The target is a DUF2017 domain-containing protein from Verrucomicrobiota.

Target sequence: MRQIEIRLDPALVESLLETINPILEKLESELASPAEFPDEDEILEDFWKSDLLNSQREEMAVIASLFDEDFMQSGRAMIEPQDMDKVIRACSAIRLKLRDTMLGPLSDKQLEEGDLEGLEWTDELQIGYAAYALFASLQELIVSQMSGPGTEEKDPDGLDWGPEDEDLEDER

Starting nanobody (VHH) sequence: QVQLVESGGGLVQAGGSLRLSCAASGSIARMLTVGWYRQAPGKQRELVAAIILPVTTTYADSVKGRFTLSRDNAKNTVYLQMNSLKPEDTAVYYCNVENVVEYWGQGTQVTVSS

Folding the sequences together gives this model.
Amino acid sequence: MRQIEIRLDPALVESLLETINPILEKLESELASPAEFPDEDEILEDFWKSDLLNSQREEMAVIASLFDEDFMQSGRAMIEPQDMDKVIRACSAIRLKLRDTMLGPLSDKQLEEGDLEGLEWTDELQIGYAAYALFASLQELIVSQMSGPGTEEKDPDGLDWGPEDEDLEDER
Amino acid sequence: QVQLVESGGGLVQAGGSLRLSCAASGSIARMLTVGWYRQAPGKQRELVAAIILPVTTTYADSVKGRFTLSRDNAKNTVYLQMNSLKPEDTAVYYCNVENVVEYWGQGTQVTVSS
């Protein structure tokens, strides 16, 4: 696929982004997921984390560029092929931070299955969930358009956590 | 790509009830909006009811109190319960779900006779 067109109500997007702005600001200075450095070298670990954070900032800038003035006028944005991986990683970072903060009351099952019955919805929780769903949908759209050699079609919001394609299963 | 298939339409007498169903081929749990539109002959398509994620439901004034929109995320299905039907409700009803793209069903005819 060459480019991906997305279409969203600009007013909805503006409202979501304004409400989650504190989350976005935190992602400028903190990694979305705790990075476990495989070595005990403190100097190398600091360099590693700084590199990861610089990459995260670049990815966040790319996703922010989708919702520019042209998007606010037309409700449409184009994702270029060279930006797709960065948008995917930005979506993952935002979703992880939302889970840790605004969506803390929700279980992973509620987030993944949409089982929302019986919840008391504050305005903040409603908007946080809608923002989570937006970035999950964006990520899923991009992944569905990409050829991903060697990557299983599994849960992308677990990129930094949990068992990776089950290295232990590779023998069979 | 999500495909939507409506069912439950048909002919009914005024005052009667129908329940429309919209089965999705994929998950609707994270759709930013799910709902129903209708189009009568010679008229523009109009919103009937929508759920804005997660729980905000809106209805057209002409159907408030008579129609109830619901969703079952486990079954990937959206429902429209239509009670106290009037001849003015005669239209083709379309299922719609939207996220970063929008999806439409092919429509189901509802005809309310006097």
């Amino acid at each position: 696929m060459r480019q991906i067109e997305i279409r969203l109500d600009p007013a909805l997007v503006e409202s979501l982004l304004e409400t989650i702005n504190p989350i976005l600001e935190k992602l400028e200075s903190e990694l979305a997921s705790p990075a476990e450095f495989p070595d005990e070298d403190e100097i190398l670990e600091d360099f590693w984390k700084s590199d990861l954070l610089n990459s995260q900032r670049e990815e966040m800038a790319v996703i922010a560029s989708l919702f520019d003035e042209d998007f606010m006028q037309s409700g449409r944005a184009m994702i270029e092929p060279q930006d797709m991986d960065k948008v995917i990683r930005a979506c993952s970072a935002i979703r992880l931070k939302l889970r840790d903060t605004m969506l803390g009351p929700l279980s992973d099952k509620q987030l993944e299955e949409g089982d929302l019955e019986g919840l008391e919805w504050t305005d903040e929780l409603q908007i946080g969930y809608a923002a989570y769903a937006l970035f999950a949908s964006l990520q899923e759209l991009i992944v569905s358009q990409m050829s991903g050699p060697g990557t299983e079609e599994k849960d992308p919001d677990g990129l930094d956590w949990g068992p990776e394609d089950e290295d232990l299963e590779d023998e069979r | 790509q999500v495909q939507l298939v409506e069912s439950g339409g048909g002919l009914v007498q005024a005052g009667g009830s129908l329940r429309l169903s919209c089965a999705a081929s994929g998950s609707i749990a994270r759709m930013l909006t799910v709902g129903w539109y209708r189009q009568a002959p010679g008229k523009q398509r109009e919103l009937v009811a929508a759920i804005i994620l997660p729980v905000t439901t809106t209805y057209a004034d002409s159907v408030k109190g008579r129609f109830t929109l619901s969703r079952d995320n486990a079954k990937n299905t959206v429902y429209l319960q239509m009670n106290s039907l009037k001849p003015e409700d005669t239209a083709v009803y379309y299922c719609n779900v939207e996220n970063v793209v929008e999806y439409w069903g092919q429509g189901t005819q509802v005809t309310v006779s006097s």

All structures and binding outcomes here are computed predictions, and none has been tested by experiment.

## Design 1

The binder mutations p.Leu53Ile/p.Val100Pro alter CDR2 and CDR3. Leu53 rests on target Tyr129, while Val100 sits among target Ile6, Leu8, Leu138 and Leu141 and forms a backbone-to-backbone hydrogen bond with Arg7. Against the starting baseline, the pair is computed to be unfavorable, and no reliable pose emerges. Proline lacks an amide hydrogen and may disrupt the backbone pairing.

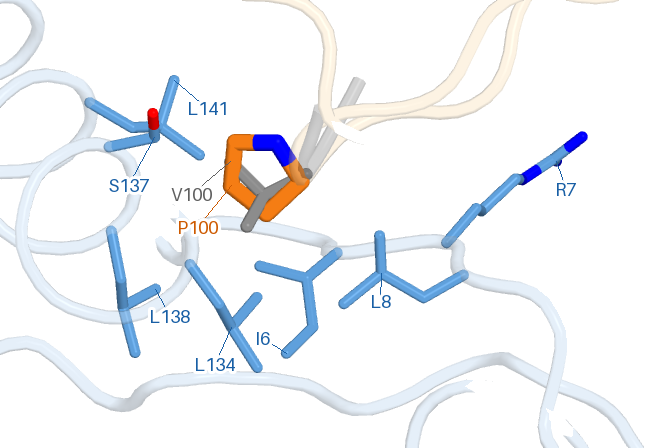
The p.Val100Pro site is shown near Ile6, Arg7, Leu8 and Leu138, with the old side chain gray, the new one orange and target residues blue. Only one of the repeated predictions is pictured each time, with dashes for its possible hydrogen bonds; the description keeps to bonds found in a majority of the models.

## Design 2

In p.Leu53Val/p.Pro54Arg, both original residues touch target Tyr129, and Pro54 also meets Trp121 and Gln126. The modelled interaction is essentially unchanged, so the baseline stays. In a shifted pose, Val53 contacts target Leu12 and Ala130, and Arg54 retains only Trp121. New hydrogen bonds from binder Asn99 may offset the lost packing.

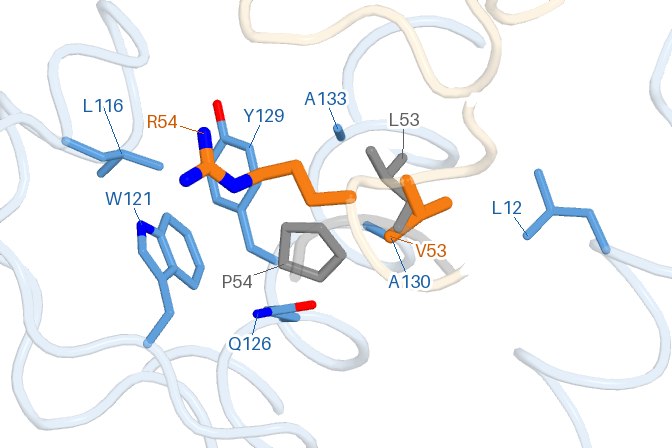
The p.Leu53Val/p.Pro54Arg pair appears with target Leu12, Trp121, Tyr129 and Ala130.

## Design 3

The pair p.Thr56Ser/p.Val100Asn changes a threonine hydrogen-bonded to target Gln126 and the valine beside target Leu8 and Leu138. The modelled interaction gets much weaker, and the binder cannot be placed with confidence. A polar amide among aliphatic side chains is the likely cost, since it must shed water with few partners to compensate.

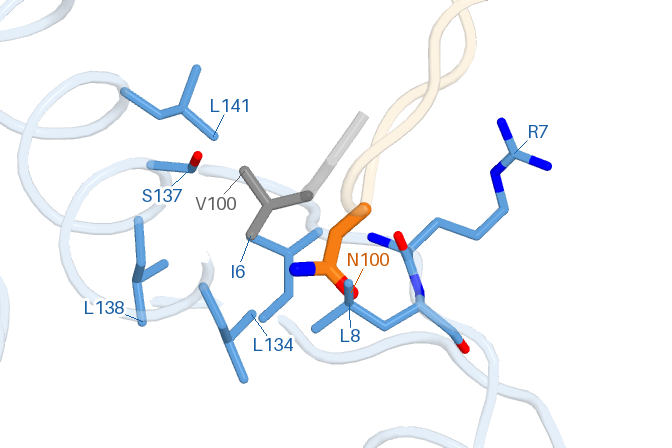
The p.Val100Asn variant is laid onto the baseline pose near target Ile6, Leu8, Leu138 and Leu141.

## Design 4

With p.Leu32Met/p.Val100Asn, the same valine mutation accompanies a change to the CDR1 leucine that touches target Leu12 and Leu134. This design is computed to be strongly unfavorable and has no dependable pose. The recurrence points to Asn100, although it is never tested alone.

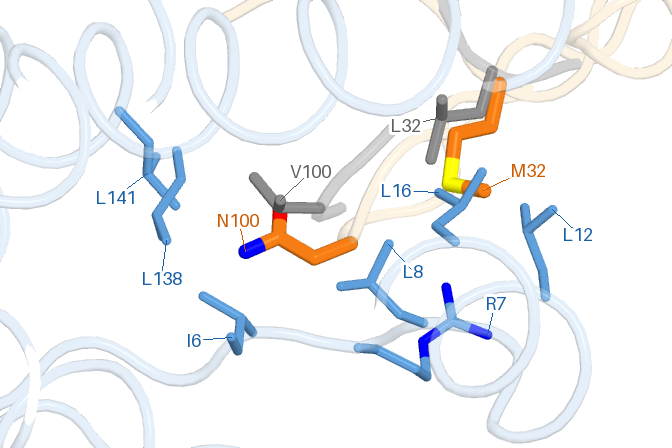
An overlay on the baseline pose shows p.Leu32Met/p.Val100Asn with target Leu8, Leu12 and Leu138.

## Design 5

The mutations p.Leu32Phe/p.Pro54Met replace the leucine against target Leu12 and Leu134 and the proline against Trp121, Gln126 and Tyr129. Predicted binding stays about level, and neither is kept. As the binder shifts, Phe32 adds target Leu8 and Ala130, and Met54 lies across Tyr129, Ala130 and Ala133. Losses, including the Trp121 contact at position 54, may cancel these gains.

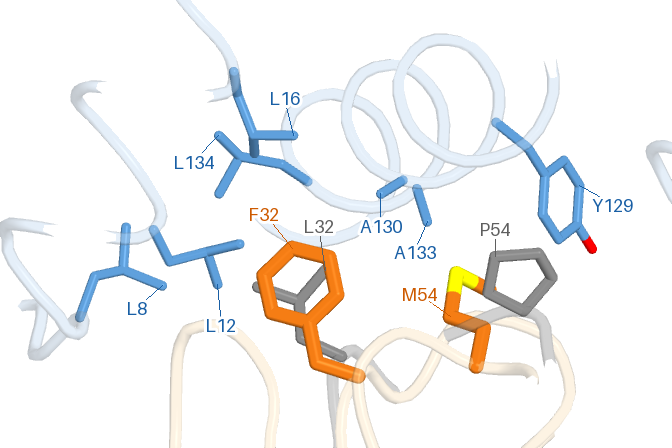
Target Leu8, Leu12, Tyr129 and Ala130 are drawn around p.Leu32Phe/p.Pro54Met.

## Design 6

In p.Arg30Leu/p.Val100Ile, the valine in the aliphatic cluster grows and a CDR1 arginine is removed. Arg30 forms salt bridges with target Glu112 and Glu140, bonds to the Leu111 backbone and touches Ala133 and Ala136. The modelled interaction gets weaker, leaving the pose uncertain. Lost polar contacts or crowding at binder position 100 could be responsible.

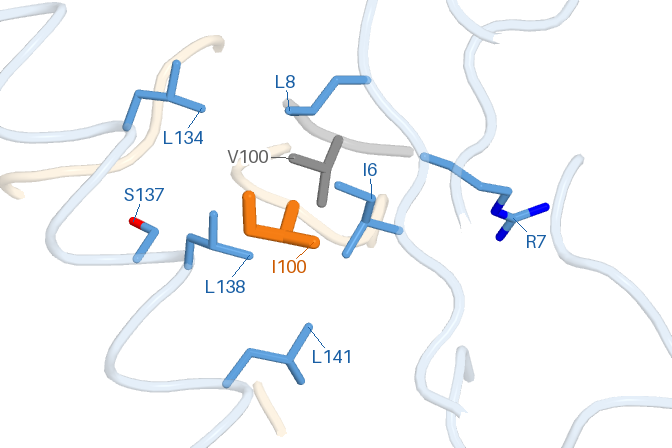
The p.Val100Ile site is shown among target Ile6, Leu8, Leu138 and Leu141.

## Design 7

The pair p.Thr56Ser/p.Glu102Lys alters the hydrogen-bond partner of target Gln126 and the salt-bridge partner of target Arg7. The computed effect is neutral, and the baseline stands. Ser56 only grazes Gln126, while a shifted pose brings Lys102 to target Glu164 and binder Arg45 and Tyr94 to target Trp161. The original polar contacts may be dispensable, or the new packing may compensate.

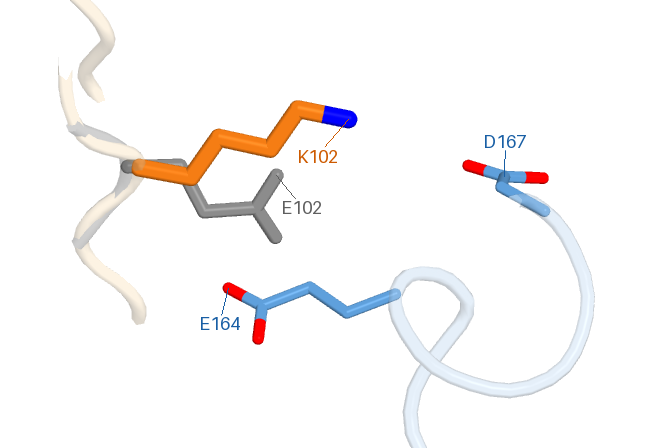
With the old binder laid onto the new pose, p.Glu102Lys appears near target Glu164 and Asp167.

## Design 8

The mutations p.Arg30Lys/p.Pro54Phe replace the proline on target Trp121, Gln126 and Tyr129, and the arginine that bridges to Glu112 and Glu140 but lies near the target's like-charged Arg95. The modelled interaction gets much stronger, and this design becomes the baseline.

Lys30 bonds to the target Glu112 backbone and still touches Ala133 and Ala136, without the salt bridges or the close approach to Arg95. Phe54 spans target Trp121, Tyr129, Ala130 and Ala133, and binder Leu53 moves to target Leu12 and Gln126. Small alanines leave room for a ring against the helix, so better nonpolar coverage and reduced repulsion may both contribute.

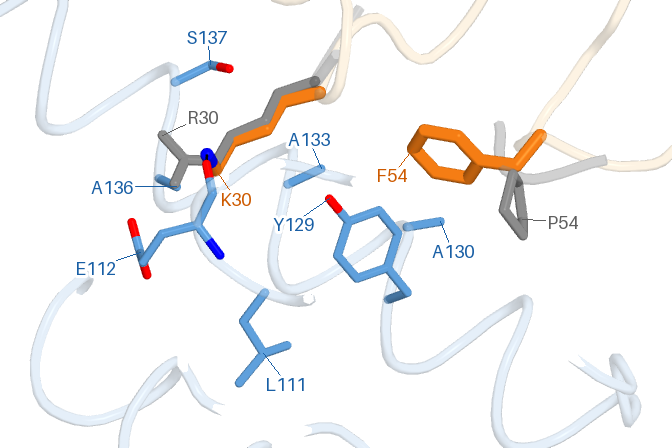
The p.Arg30Lys/p.Pro54Phe pair is shown with target Glu112, Tyr129, Ala130 and Ala133.

## Design 9

On the new baseline, p.Ile52Pro/p.Glu102Asp changes an isoleucine that brushes target Leu12 and Gln126 and the glutamate paired with Arg7. The result is computed to be highly unfavorable, with no trustworthy pose. Because design 7 tolerates loss of the salt bridge, distortion of CDR2 by proline seems the likelier cause.

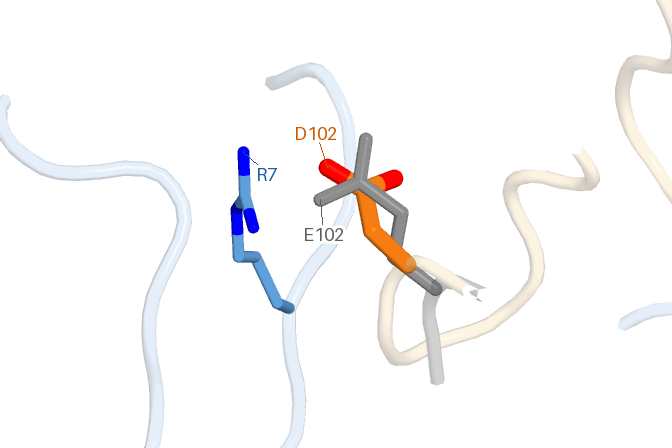
The p.Glu102Asp variant is superimposed on the baseline pose beside target Arg7.

## Design 10

In p.Phe54Pro/p.Asn99Gly, the ring covering target Trp121, Tyr129, Ala130 and Ala133 is removed, along with an asparagine hydrogen-bonded to Ser137 and the Ala133 backbone. The modelled interaction weakens sharply. The pose shifts, Pro54 resumes its original contacts, and Gly99 scarcely reaches target Arg7 and Leu8. Reduced packing and missing hydrogen bonds probably both matter.

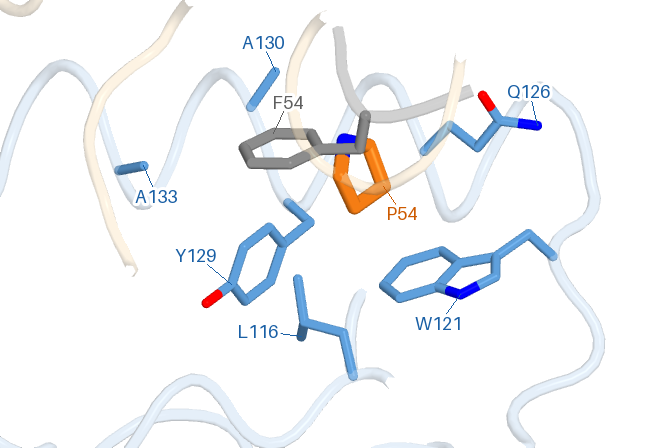
Target Trp121, Gln126, Tyr129 and Ala133 are drawn around p.Phe54Pro.

## Design 11

The pair p.Phe54Trp/p.Asn99Leu revisits the same two residues, both in contact with target Ala133. It is computed to be markedly unfavorable, and the binder finds no convincing placement. Leucine cannot make asparagine's side-chain hydrogen bonds, and tryptophan may be too bulky.

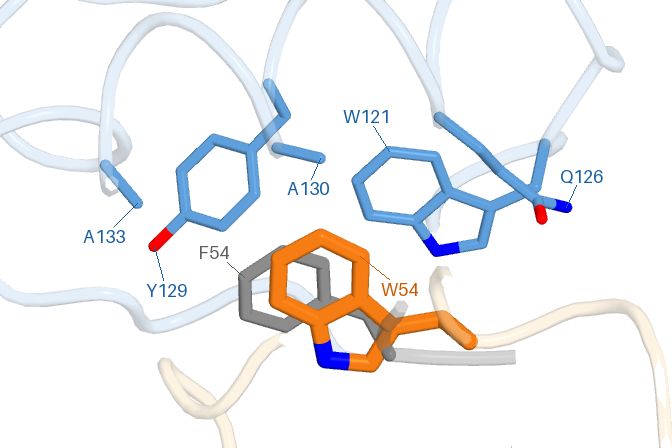
The p.Phe54Trp site appears with target Trp121, Tyr129, Ala130 and Ala133.

## Design 12

The mutations p.Phe54Ile/p.Val55Arg change the ring on the target's Tyr129 helix and the neighboring valine on target Trp121 and Gln126. The combination is computed to be favorable and is carried forward as the baseline. Ile54 keeps target Tyr129 and Ala130, Arg55 retains the valine's partners, and binder Leu53 gains target Leu16. Arginine can lie favorably against an indole ring, and the smaller Ile54 may let the loop settle, but their contributions are not separated.

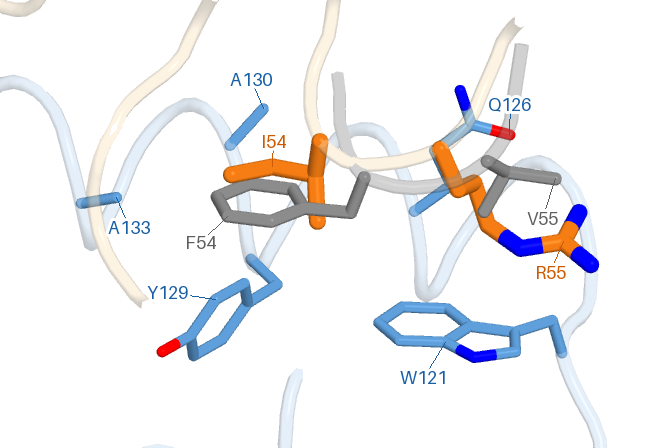
The p.Phe54Ile/p.Val55Arg pair is shown with target Trp121, Gln126, Tyr129 and Ala130.

## Design 13

In p.Glu98Leu/p.Val100Ala, the original glutamate only skims target Arg7 and Leu8, whereas the valine fills the aliphatic cluster. The modelled interaction becomes far weaker. Leu98 gains target Leu8 and Asp9, and Ala100 preserves the Arg7 backbone bond but loses Ile6, Leu8 and Leu141. Binder Lys30 and Asn99 also lose contacts, suggesting that backbone pairing cannot substitute for a filled pocket.

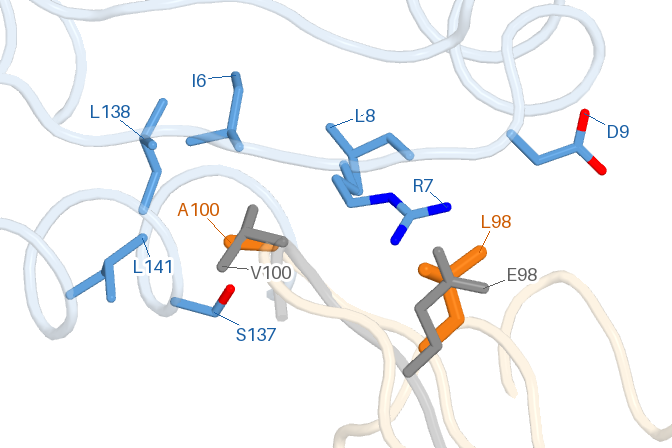
Target Arg7, Leu8, Asp9 and Leu138 are drawn around p.Glu98Leu/p.Val100Ala.

## Design 14

The pair p.Leu53Arg/p.Ile54Leu replaces the leucine on target Leu12 and Leu16 and the isoleucine on Tyr129 and Ala130. It is computed to be very unfavorable, yielding no credible pose. A charge facing the target leucines is a plausible cause, though altered branching at position 54 may contribute.

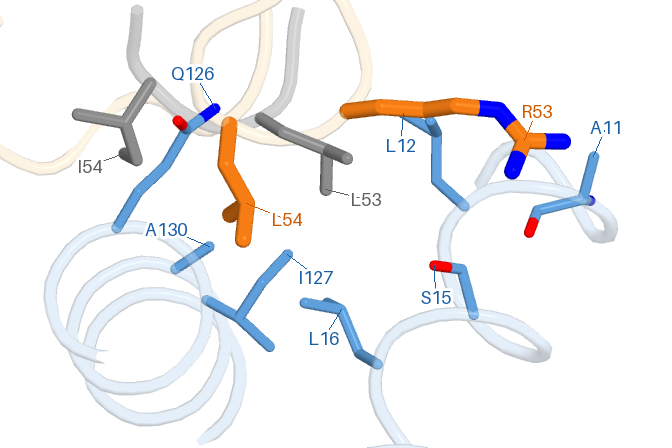
Laid onto the baseline pose, p.Leu53Arg/p.Ile54Leu appears near target Leu12, Leu16 and Ala130.

## Design 15

With p.Ile54Trp/p.Glu98Tyr, aromatics replace the isoleucine on target Tyr129 and Ala130 and the glutamate at the edge of Arg7 and Leu8. A much weaker modelled interaction follows, with the pose unresolved. Together with design 11, this suggests that tryptophan overfills position 54, although each case carries a second mutation.

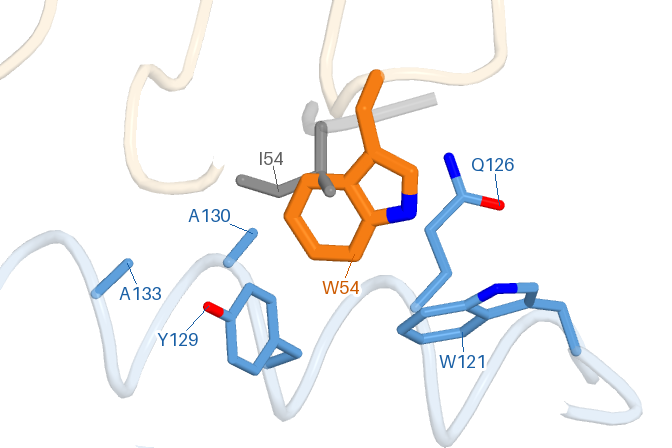
The p.Ile54Trp site is shown beside target Trp121, Tyr129 and Ala130.

## Design 16

The mutations p.Leu53Met/p.Arg55Trp alter the leucine on target Leu12 and Leu16, whose backbone bonds to Gln126, and the arginine on Trp121 and Gln126. The design is computed to be strongly unfavorable. The packing partners remain and Trp55 adds target Leu116, but binder positions 53 and 56 lose their hydrogen bonds to Gln126. Extra nonpolar contact apparently fails to repay that loss.

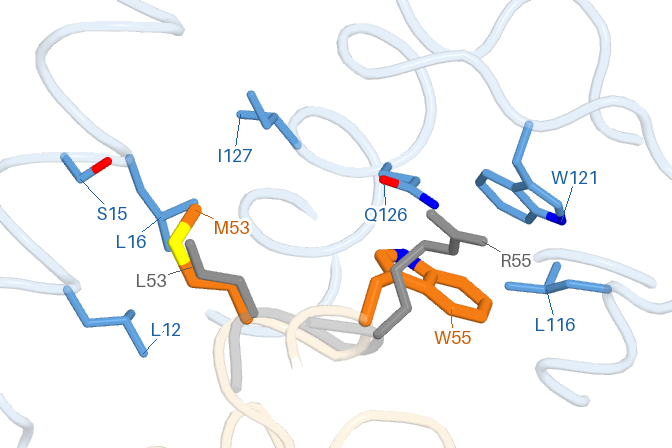
The p.Leu53Met/p.Arg55Trp pair appears with target Leu12, Leu116, Trp121 and Gln126.

## Design 17

In p.Ile52Leu/p.Asn99Arg, the original isoleucine touches target Leu12, and the asparagine bonds to Ala133 and Ser137. The modelled interaction gets far weaker, and no pose is well supported. Arginine is probably too long to reproduce those close hydrogen bonds, though an effect of Leu52 cannot be excluded.

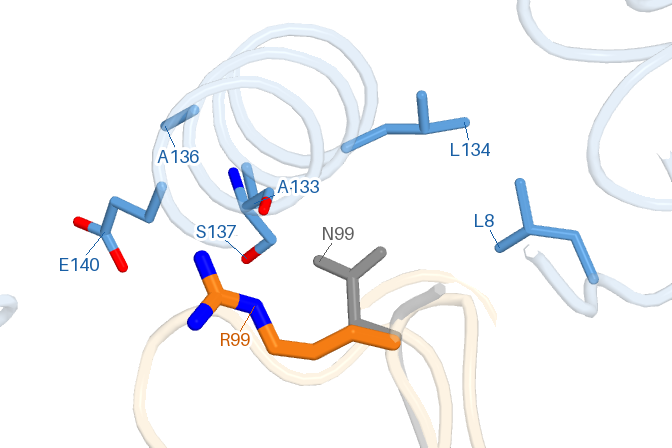
An overlay on the baseline pose shows p.Asn99Arg near target Ala133, Ser137 and Glu140.

## Design 18

The pair p.Arg55Met/p.Glu98Asp changes the arginine on target Trp121 and Gln126 and the glutamate lightly touching Arg7 and Leu8. It is computed to be unfavorable. Met55 keeps the same partners and Asp98 gains a salt bridge to target Arg7, while binder Ala29 leaves target Gly114. These contacts do not clearly explain the decline.

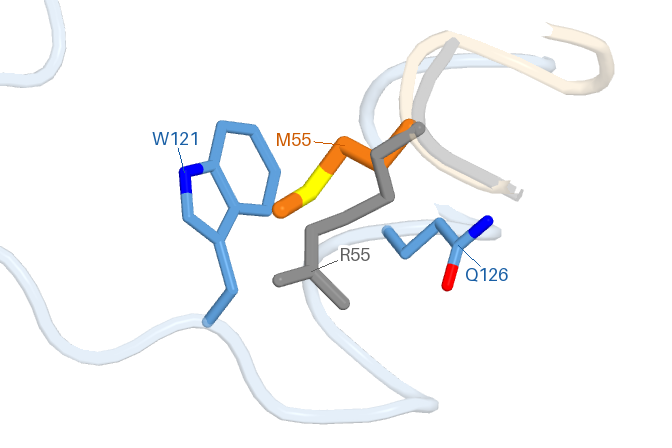
The p.Arg55Met site is shown with target Trp121 and Gln126.

## Final design and target preferences

Design 12 is the best overall. It carries p.Arg30Lys/p.Pro54Ile/p.Val55Arg relative to the start, with a much stronger modelled interaction and a confidently predicted interface.

Final sequence: QVQLVESGGGLVQAGGSLRLSCAASGSIAKMLTVGWYRQAPGKQRELVAAIILIRTTTYADSVKGRFTLSRDNAKNTVYLQMNSLKPEDTAVYYCNVENVVEYWGQGTQVTVSS

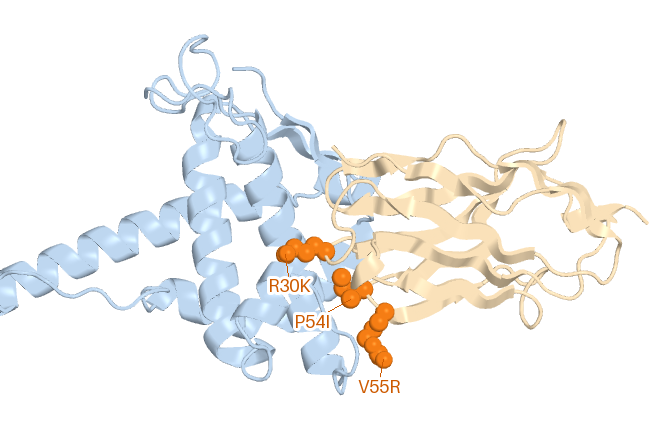
The final complex is shown with the target pale blue, the binder pale orange and the side chains that differ from the start as orange spheres.

Because mutations come in pairs, preferences at single positions are inferences. In CDR3, the predictions favor Val100, which fits among target Ile6, Leu8, Leu138 and Leu141 while pairing with the Arg7 backbone, and Asn99, whose short amide bonds to target Ala133 and Ser137. In CDR1, they favor Lys30 over target Ala133 and Ala136, with a hydrophobic residue at position 32 against target Leu134.

In CDR2, they favor Leu53 against target Leu12 and Leu16, isoleucine or phenylalanine at position 54 against Tyr129 and Ala130, and Arg55 against target Trp121, with the hydrogen bonds to Gln126 intact. They argue against replacing binder Asn99 or Val100, and against proline at 52, a positive charge at 53 or tryptophan at 54 or 55.